# An antibody Fv against a VOC domain-containing protein

The starting design is an antibody Fv that rests its VH loops on the strands and loops of a VOC domain-containing protein from Intestinibaculum porci.

Target sequence: MTEHIVYVHDPKAMKAYYTDKLGFTLLAEREGPRYVLGFENTPIRIVLASRHLATDPKQANEMPSLLLKVKDIHKVYNTMRDRGVVVSDLFELGDMKTFNFADGENHYMACWQR

Starting design: VH: EVQLVQSGAEVKKPGASVKVSCKASGYFSTNPLTYWVRQAPGQGLEWIGEILSIIGHINFNEKFKSRATLTVDTSTSTAYLELSSLRSEDTAVYYCARRWVKIYWGQGTLVTVSS VL: DIQMTQSPSSLSASVGDRVTITCKASQNADNNFAWFQQKPGKAPKGLIRSGGPLSSGVPSRFSGSGSGTDFTLTISSLQPEDFATYYCQQRRSRPLTFGQGTKVEIK

The two are predicted to dock like this:
């Protein structure tokens, strides 16, 4: 499992955004607070933390390149779009399908399916 | 808001290479689909190719495939087009564009190829 | 490759006129087309996204219609700032291709 810290202004609101809009599952709540989130069967974990917990302003603004492999990209795409998530078009690039999406504080990620 | 800023104008001799940069500014630089278009003087728009670095996707118009290289430096949020073996007909304004939630365009880079 | 043919190549119109520009694809492009506006010395600006929606900040006098091989851009009431060259683009298949452009001149 690989954890990626995403620093946010409002961790509680963003936890709800991730679970209710993006379809993440809350796996754990740590001191700080820090919310540990997973998506489907992916090995990726997102840890939402307050920006005040970052030791460096540059660190607080960094966003890891997050790529979520999904089983049914059309279902994920349509669900996010219907919930009002900011999404790109669904790109068909050879044998791969992919789209970008934003969380509630404009951290951009991607879903893909081969 | 995201802004795309391209490198300055270049004058080149035939047979040389040019590398045009396209830097995104703003809160995030997560490497959306970036494509390159050129416009020769008085002419229309011509698609050169595209890169989506997060998934390792690069595709070219066959016309440019042997001479063009597309890269992205994610740490600086900068995309690059390199075009080699320049000819006079490569004289054009070169644009980067990024397809995100909307399409953002760079201001263009004039490349002049003359003997 | 899908070729895009625009018509007319140029037109002159008065402020307030309804302007129609057409684009024909050599093969089915479904709804995978876009329209761009370009003013002299400026980068292109998106007007119509794939599927027909207006791009953010584009006035409602612009509209796009069509699918398959025949596509239309309409400006319902031409304004002085609409003097520009307009391009269609297909996004159905690579390479992405543009129409040759339509220059709109204010009479």
């Amino acid at each position: 499992m690989t954890e990626h810290i995403v620093y946010v202004h409002d961790p509680k609101a963003m936890k709800a955004y991730y679970t209710d809009k993006l379809g993440f599952t809350l796996l754990a709540e740590r001191e700080g607070p820090r919310y540990v989130l997973g998506f489907e069967n992916t090995p990726i974990r997102i840890v939402l933390a307050s920006r005040h917990l970052a030791t460096d302003p540059k660190q607080a603004n960094e966003m890891p390149s997050l790529l979520l492999k999904v089983k049914d990209i059309h279902k994920v795409y349509n669900t996010m779009r219907d919930r009002g998530v900011v999404v790109s078009d669904l790109f068909e690039l050879g044998d791969m399908k992919t789209f970008n999406f934003a969380d509630g504080e404009n951290h951009y990620m991607a879903c893909w399916q081969r | 808001e995201v802004q795309l800023v391209q490198s300055g104008a270049e004058v080149k001799k035939p047979g040389a290479s040019v590398k045009v940069s396209c830097k995104a500014s703003g809160y995030f630089s997560t490497n959306p689909l970036t494509y390159w278009v050129r416009q020769a003087p008085g002419q229309g728009l011509e698609w050169i190719g595209e890169i989506l670095s997060i998934i390792g996707h690069i595709n070219f118009n066959e016309k440019f495939k042997s001479r063009a290289t597309l890269t992205v430096d994610t740490s600086t949020s900068t995309a690059y087009l390199e075009l080699s073996s320049l000819r006079s007909e490569d004289t054009a304004v070169y644009y980067c564009a990024r397809r995100w939630v909307k399409i953002y365009w760079g201001q263009g880079t004039l490349v002049t190829v003359s003997s | 490759d899908i070729q895009m043919t625009q018509s007319p190549s140029s037109l002159s119109a008065s402020v307030g006129d309804r302007v129609t520009i057409t684009c024909k694809a050599s093969q089915n492009a479904d709804n995978n087309f876009a329209w761009f506006q370009q003013k002299p010395g400026k980068a292109p600006k998106g007007l119509i996204r794939s599927g027909g929606p207006l791009s953010s900040g584009v006035p409602s006098r612009f509209s796009g219609s069509g699918s398959g091989t025949d596509f239309t851009l309409t400006i319902s009431s031409l304004q002085p700032e609409d003097f520009a060259t307009y391009y269609c683009q297909q996004r159905r298949s690579r390479p992405l291709t543009f129409g040759q452009g339509t220059k709109v001149e204010i009479k």

All structures and outcomes here are computed predictions, not laboratory measurements. Numbering runs sequentially along each chain. Binder residues are marked VH or VL, and unmarked residues belong to the target.

The interface is largely nonpolar. In CDR-H1, VH Tyr27 meets Asn61, VH Phe28 and VH Thr30 lie against Tyr108, and VH Leu33 touches Phe91. In CDR-H2, VH Ile54 and VH Ile55 cover Leu67, while VH His57 rests on Leu93. CDR-H3 sets VH Trp100 against Asn100 and Tyr108, VH Val101 against Val86, and VH Arg99 in a salt bridge with Asp89.

## VH L52D + VL R94K

VH Leu52 grazes Leu93 and Thr98, and VL Arg94 just reaches Leu93. The mutant is predicted to diminish binding, so the starting design remains the incumbent, the best so far. No reliable pose emerges. A carboxylate beside nonpolar Leu93 may be costly, but either substitution could be responsible.

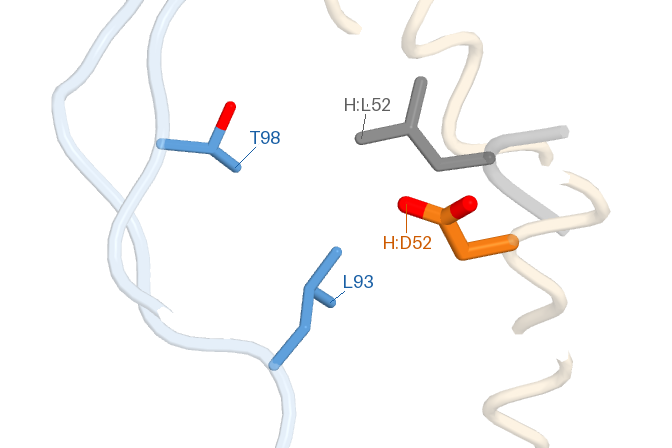
VH L52D near Leu93 and Thr98, with the old side chain gray, the new one orange and target residues blue. In every panel, a dashed line is a polar contact in that particular model; the description keeps to bonds found in a majority of the models.

## VH E50M + VH H57Y

VH Glu50 lightly touches Leu93, on which VH His57 rests. Predicted binding is about the same, and the pair is not kept. In a shifted pose, VH Met50 contacts Phe91 and Leu93, while VH Tyr57 meets Met96. The rearrangement may trade one fit for a comparable one.

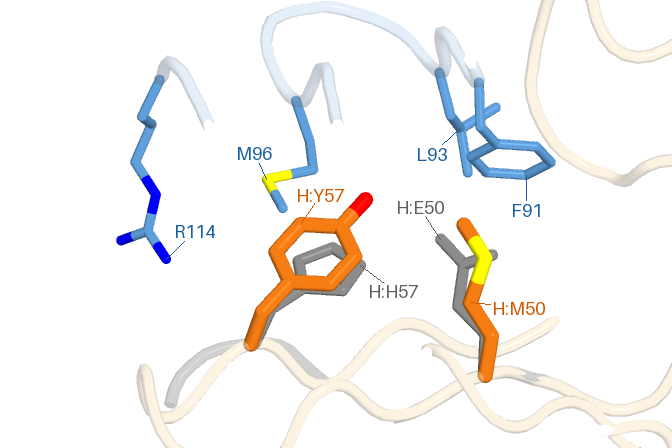
VH E50M + VH H57Y with Phe91, Leu93, Met96 and Arg114, the old binder overlaid on the new pose.

## VH R99E

VH Arg99 pairs with Asp89 and lies against Phe91. Reversing its charge is predicted to boost binding greatly, and this mutant becomes the incumbent. VH Glu99 keeps the Phe91 contact but sits near the like charge of Asp89. Elsewhere, VH Val101 gains Val87 and Ser88, and VL Arg49 hydrogen-bonds to the Val87 backbone. Better seating on this loop may outweigh the repulsion, and glutamate may also offset nearby VL arginines.

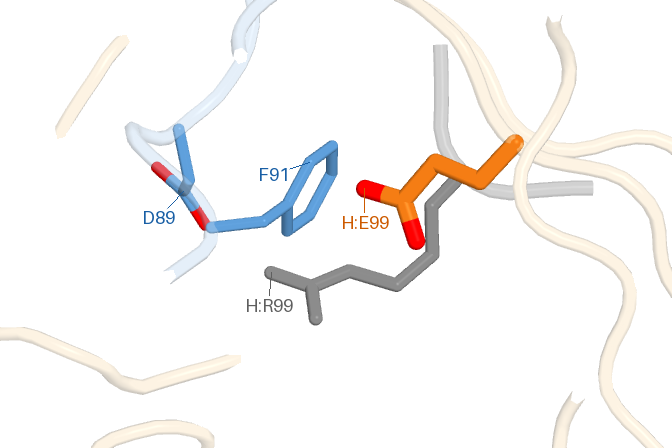
VH R99E beside Asp89 and Phe91.

## VH I54L

VH Ile54 sits against Leu67. Its isomer leaves predicted binding essentially unchanged and is not adopted. Leucine makes the same contact, suggesting that the branch point matters little.

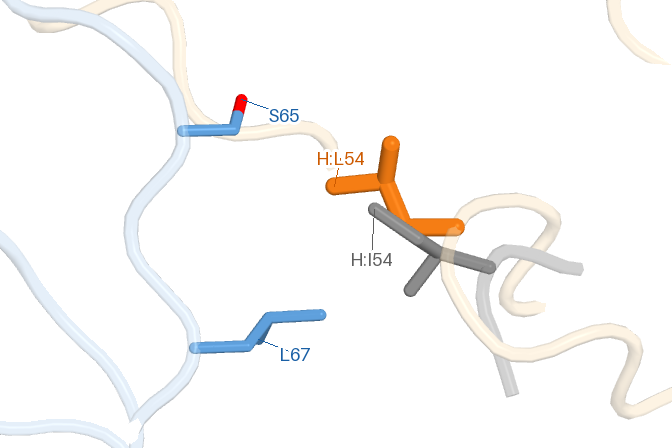
VH I54L with Ser65 and Leu67.

## VH Y27G + VH N31I

In the incumbent, VH Tyr27 skims Asn106, His107 and Tyr108, and VH Asn31 skims Ser65. Together the substitutions are predicted to diminish binding. VH Gly27 only grazes Asn61, and VH Ile31 finds no lasting partner. VH Leu33 loses Phe91 and VH Val101 loses Ser88, perhaps because an altered CDR-H1 seats the Fv differently.

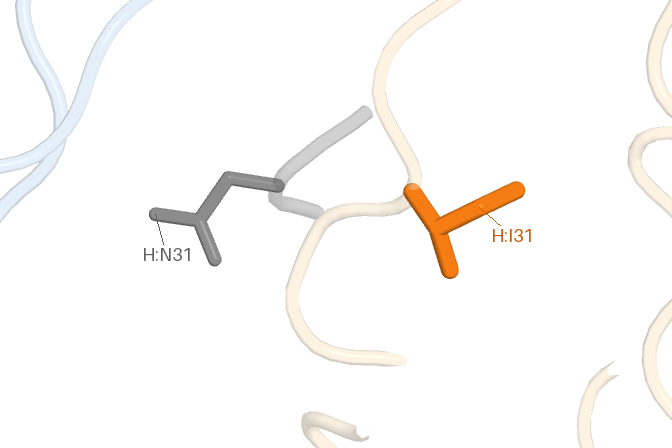
VH N31I, with the old binder overlaid on the new pose and no target residue near enough to draw.

## VH Y27H + VH T30S

VH Tyr27 brushes the stretch from Asn106 to Tyr108, while the VH Thr30 backbone hydrogen-bonds to Ser65. Modelled binding holds level, and the incumbent stays. VH His27 brushes Asn61 and Met63, and VH Ser30 rests against Ser65. This edge seems to tolerate conservative changes.

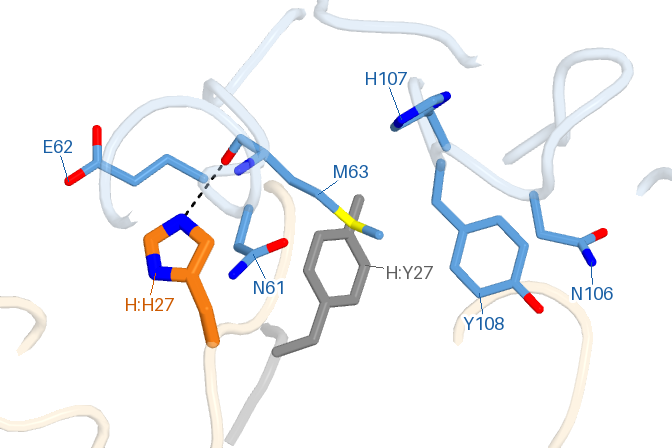
VH Y27H among Asn61, Met63, Asn106, His107 and Tyr108.

## VH H57W + VL R91K

VH His57 contacts Leu93, and VL Arg91 forms a salt bridge with Asp89. No appreciable change in binding is predicted, and neither substitution is retained. VH Trp57 covers Leu93 and Gly94, and VL Lys91 preserves the bridge. A ring and a positive charge may be the essential features.

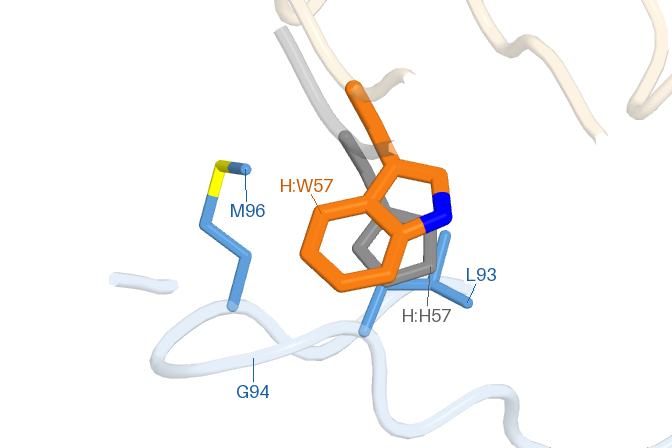
VH H57W with Leu93, Gly94 and Met96.

## VH S29Q

VH Ser29 makes only glancing contact with Ser65. Glutamine is neutral for predicted binding, so serine stays. The longer side chain reaches Tyr108, but ordering it may cost as much as the contact returns.

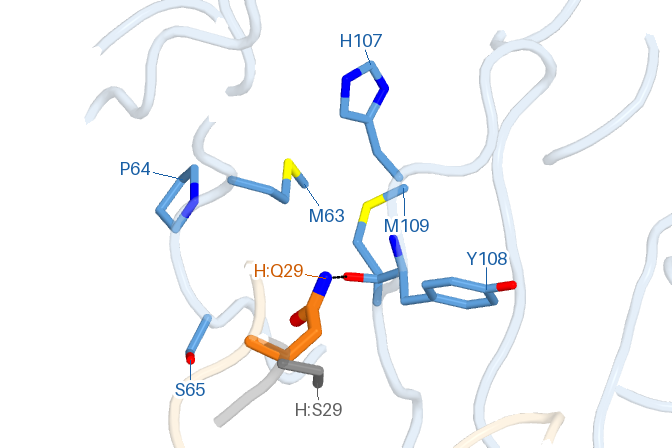
VH S29Q near Met63, Ser65, His107 and Tyr108.

## VH E99L + VH W100V

VH Glu99 lies on Phe91 near Asp89, and VH Trp100 lies on Tyr108. This mutant is predicted to diminish binding. Both new residues keep those aromatic partners, and the VH Val100 backbone hydrogen-bonds to Asn100. However, VH Leu33 loses Phe91 and VL Arg49 loses Ser88. Removing the like charge apparently does not compensate, though the two effects cannot be separated.

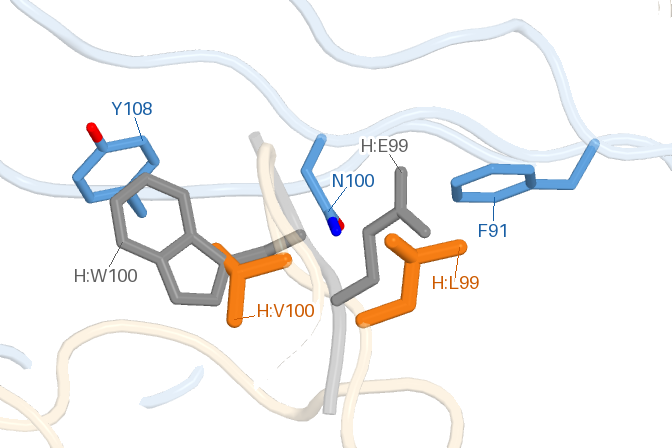
VH E99L + VH W100V with Phe91, Asn100 and Tyr108.

## VH H57L

The ring of VH His57 leans on Leu93. Leucine in its place is predicted to diminish binding. It still touches Leu93, although VH Val101 loses Ser88. Since mutants carrying tyrosine or tryptophan here hold level, a flat ring may matter more than hydrophobicity alone.

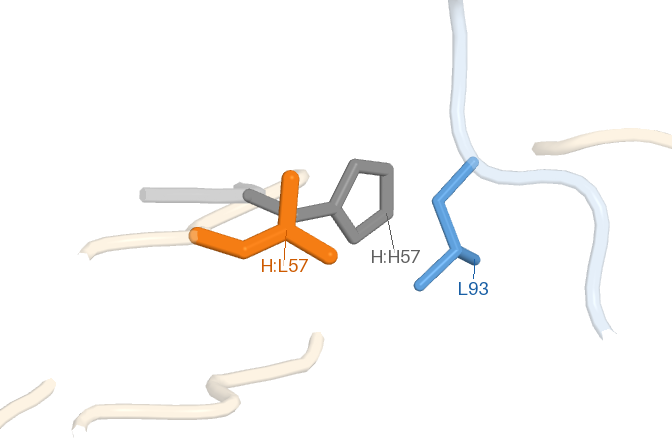
VH H57L beside Leu93.

## VH S29L + VH L33F

VH Ser29 grazes Ser65, while VH Leu33 fits against Phe91 and Leu93. Enlarging both is predicted to diminish binding. VH Leu29 has no stable contact, VH Phe33 keeps the same partners, and VH Val101 loses Ser88. An unpartnered leucine or a crowded ring could be the cause.

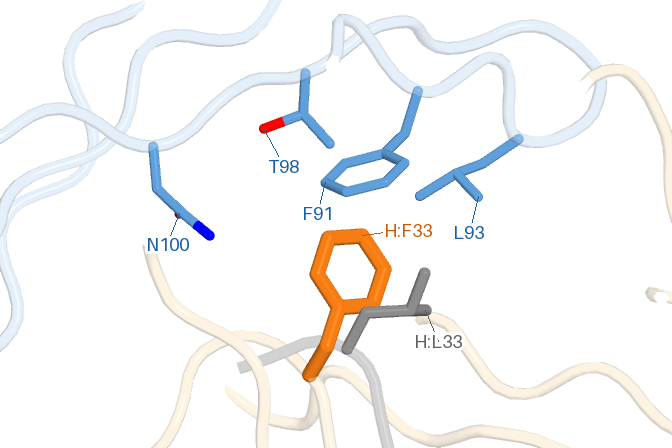
VH L33F with Phe91, Leu93, Thr98 and Asn100.

## VH H57Y + VH W100L

VH His57 meets Leu93, and VH Trp100 meets Tyr108. The pair is predicted to boost binding and gives the new incumbent. Both contacts persist, and the VH Leu100 backbone hydrogen-bonds to Asn100, although VH Leu33 loses Phe91. A smaller side chain may let CDR-H3 approach more closely. The unfavorable VH Val100 mutant has that bond too, so it cannot be the whole explanation, and VH Tyr57 may contribute.

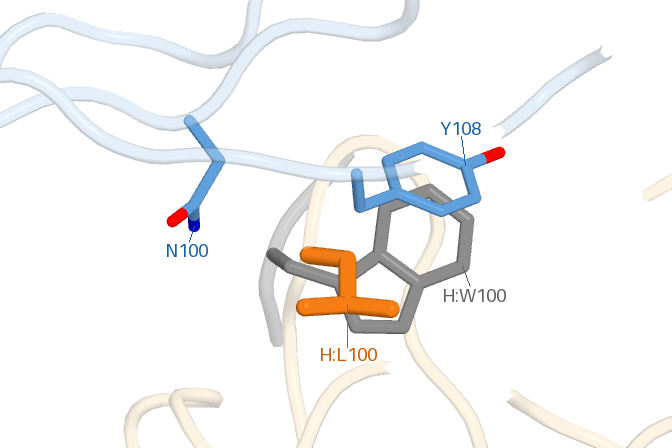
VH W100L beside Asn100 and Tyr108.

## VH F28M + VH L100I

VH Phe28 now lies against Glu62 and Met63, and VH Leu100 engages Asn100 and Tyr108. Computed binding scarcely moves, leaving the incumbent in place. VH Ile100 preserves the backbone bond and the packing, while VH Met28 has no persistent partner. The phenylalanine's contacts thus appear dispensable.

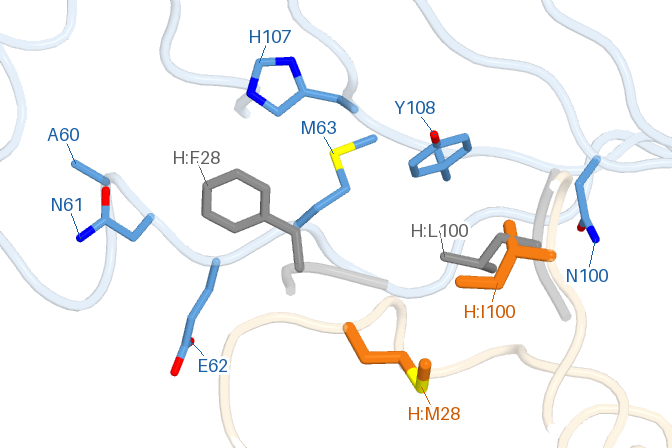
VH F28M + VH L100I with Glu62, Met63, Asn100 and Tyr108.

## VH N31Q

VH Asn31 lightly touches Ser65, Leu67, Asn100 and Ala110. Lengthening it leaves predicted binding much the same, and the mutant is set aside. VH Gln31 only skims Ser65. New hydrogen bonds join VH Thr30 to the Tyr108 backbone and the VH Glu99 backbone to Asn100, without evident benefit.

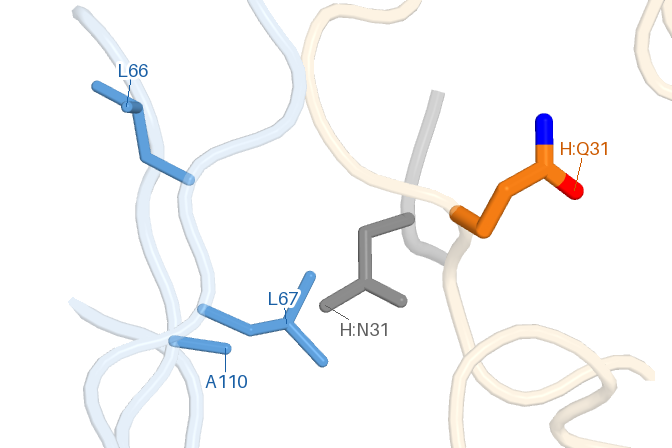
VH N31Q near Leu66, Leu67 and Ala110.

## VH N31S + VL R94L

VH Asn31 sits loosely by Ser65, Leu67, Asn100 and Ala110, and VL Arg94 by Leu93. Replacing both is predicted to diminish binding sharply. VH Ser31 grazes Ser65, and VL Leu94 makes no lasting contact. VL Arg49 loses its hold on Val87 and Ser88, and VH Val101 also loses Ser88. The small local changes hardly explain so large an effect, which suggests an indirect disturbance.

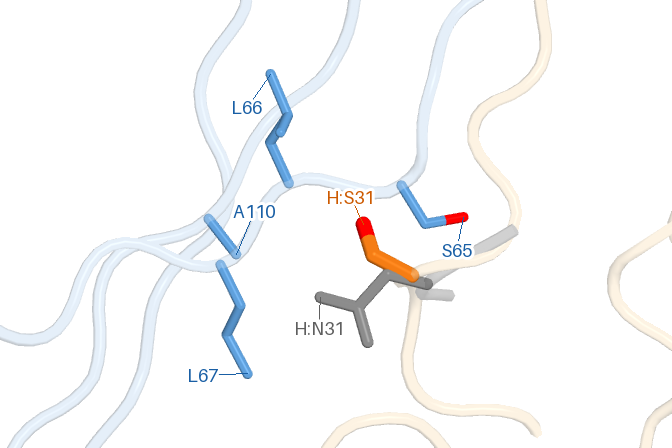
VH N31S with Ser65, Leu66, Leu67 and Ala110.

## VL P53R + VL S55Q

Neither VL Pro53 nor VL Ser55, both in CDR-L2, consistently touches the target. The mutant is predicted to boost binding and takes over as incumbent. VL Arg53 forms a salt bridge with Asp89 and hydrogen-bonds to Tyr77 and the backbones of Val87 and Ser88, while VL Gln55 stays unengaged. The backbone bond to Asn100 passes from VH Leu100 to VH Glu99. Arginine's reach and hydrogen-bond donors plausibly suit this acidic loop, although neither substitution is tested alone.

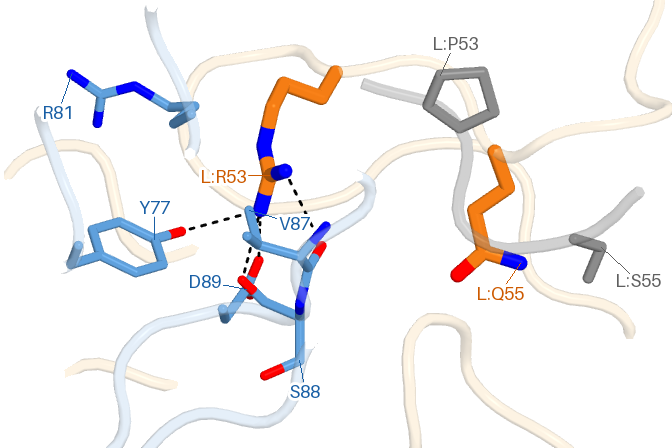
VL P53R + VL S55Q with Tyr77, Arg81, Val87, Ser88 and Asp89, the old binder overlaid on the new pose.

## VL R49P + VL R94S

The framework residue VL Arg49 hydrogen-bonds to the Val87 backbone, and VL Arg94 brushes Leu93. These substitutions are predicted to diminish binding severely. VL Pro49 merely grazes Asp89, and VL Ser94 has no regular partner. VL Ser50 loses its backbone bond to Asp89, and VL Arg53 its bonds to Tyr77 and Ser88. Proline cannot donate a hydrogen bond and may distort neighboring CDR-L2, though VL R94S could share the blame.

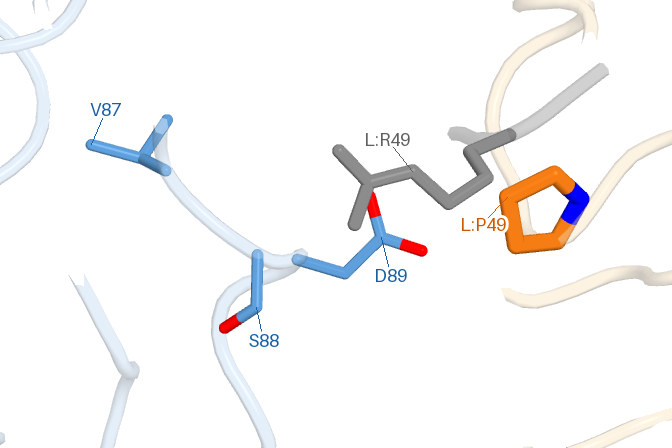
VL R49P beside Val87, Ser88 and Asp89.

## VL R91H + VL R94N

VL Arg91 pairs with Asp89, while VL Arg94 skims Leu93. The exchange is predicted to diminish binding. VL His91 scarcely reaches Asp89, VL Asn94 is unengaged, and VH Leu33 loses Phe91. Histidine, shorter and mostly uncharged, probably cannot sustain the bridge that lysine preserves, but VL R94N again clouds the attribution.

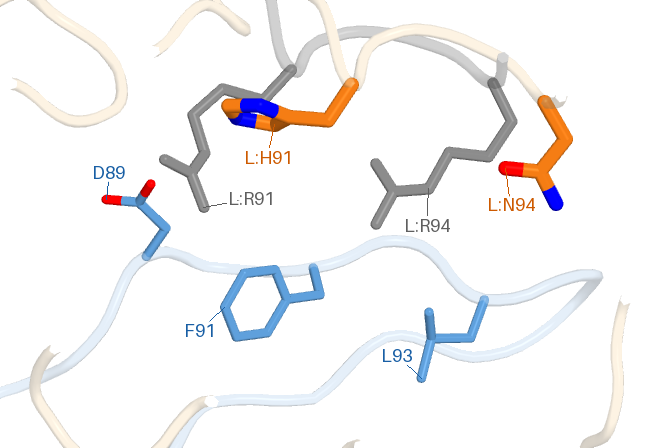
VL R91H + VL R94N with Asp89, Phe91 and Leu93.

## The final design: VH H57Y + VH R99E + VH W100L + VL P53R + VL S55Q

The last incumbent is the best design overall. Its substitutions together are predicted to boost binding greatly over the start, and its interface is modelled with confidence.

Final design: VH: EVQLVQSGAEVKKPGASVKVSCKASGYFSTNPLTYWVRQAPGQGLEWIGEILSIIGYINFNEKFKSRATLTVDTSTSTAYLELSSLRSEDTAVYYCARELVKIYWGQGTLVTVSS VL: DIQMTQSPSSLSASVGDRVTITCKASQNADNNFAWFQQKPGKAPKGLIRSGGRLQSGVPSRFSGSGSGTDFTLTISSLQPEDFATYYCQQRRSRPLTFGQGTKVEIK

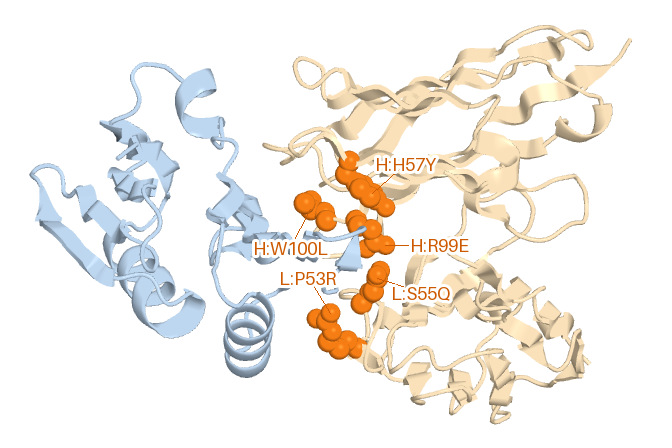
The final complex, with the target pale blue, the binder pale orange and side chains that differ from the start as orange spheres.

## What this target wants from a binder

The predictions favor positive charges and hydrogen-bond donors from VL around the loop from Val87 to Asp89. VL Arg49 and VL Arg53 hold its backbone, while VL Ser50, VL Arg53 and VL Arg91 engage Asp89. Lysine appears acceptable at VL 91, and nearby VL Arg92 pairs with Glu92. Placement matters, because at VH 99 glutamate is strongly preferred to a salt-bridging arginine.

Across the nonpolar surface, they favor aliphatic side chains: VH Leu33 on Phe91 and Leu93, isoleucine or leucine at VH 54 on Leu67, VH Ile55 on Met96, leucine or isoleucine at VH 100 on Tyr108, and VH Val101 among Val86, Val87, Phe101 and Tyr108. VH 57 seems to need an aromatic ring against Leu93, whereas VH 27 to 30 tolerate modest changes.

The predictions disfavor leucine at VH 57. On the weaker evidence of paired substitutions, they also discourage aspartate at VH 52, glycine at VH 27, phenylalanine at VH 33, isoleucine or serine at VH 31, proline at VL 49 and histidine at VL 91. Every mutant that replaces VL Arg94 is predicted to diminish binding. That change is never isolated, but keeping the arginine is prudent despite its slight contact.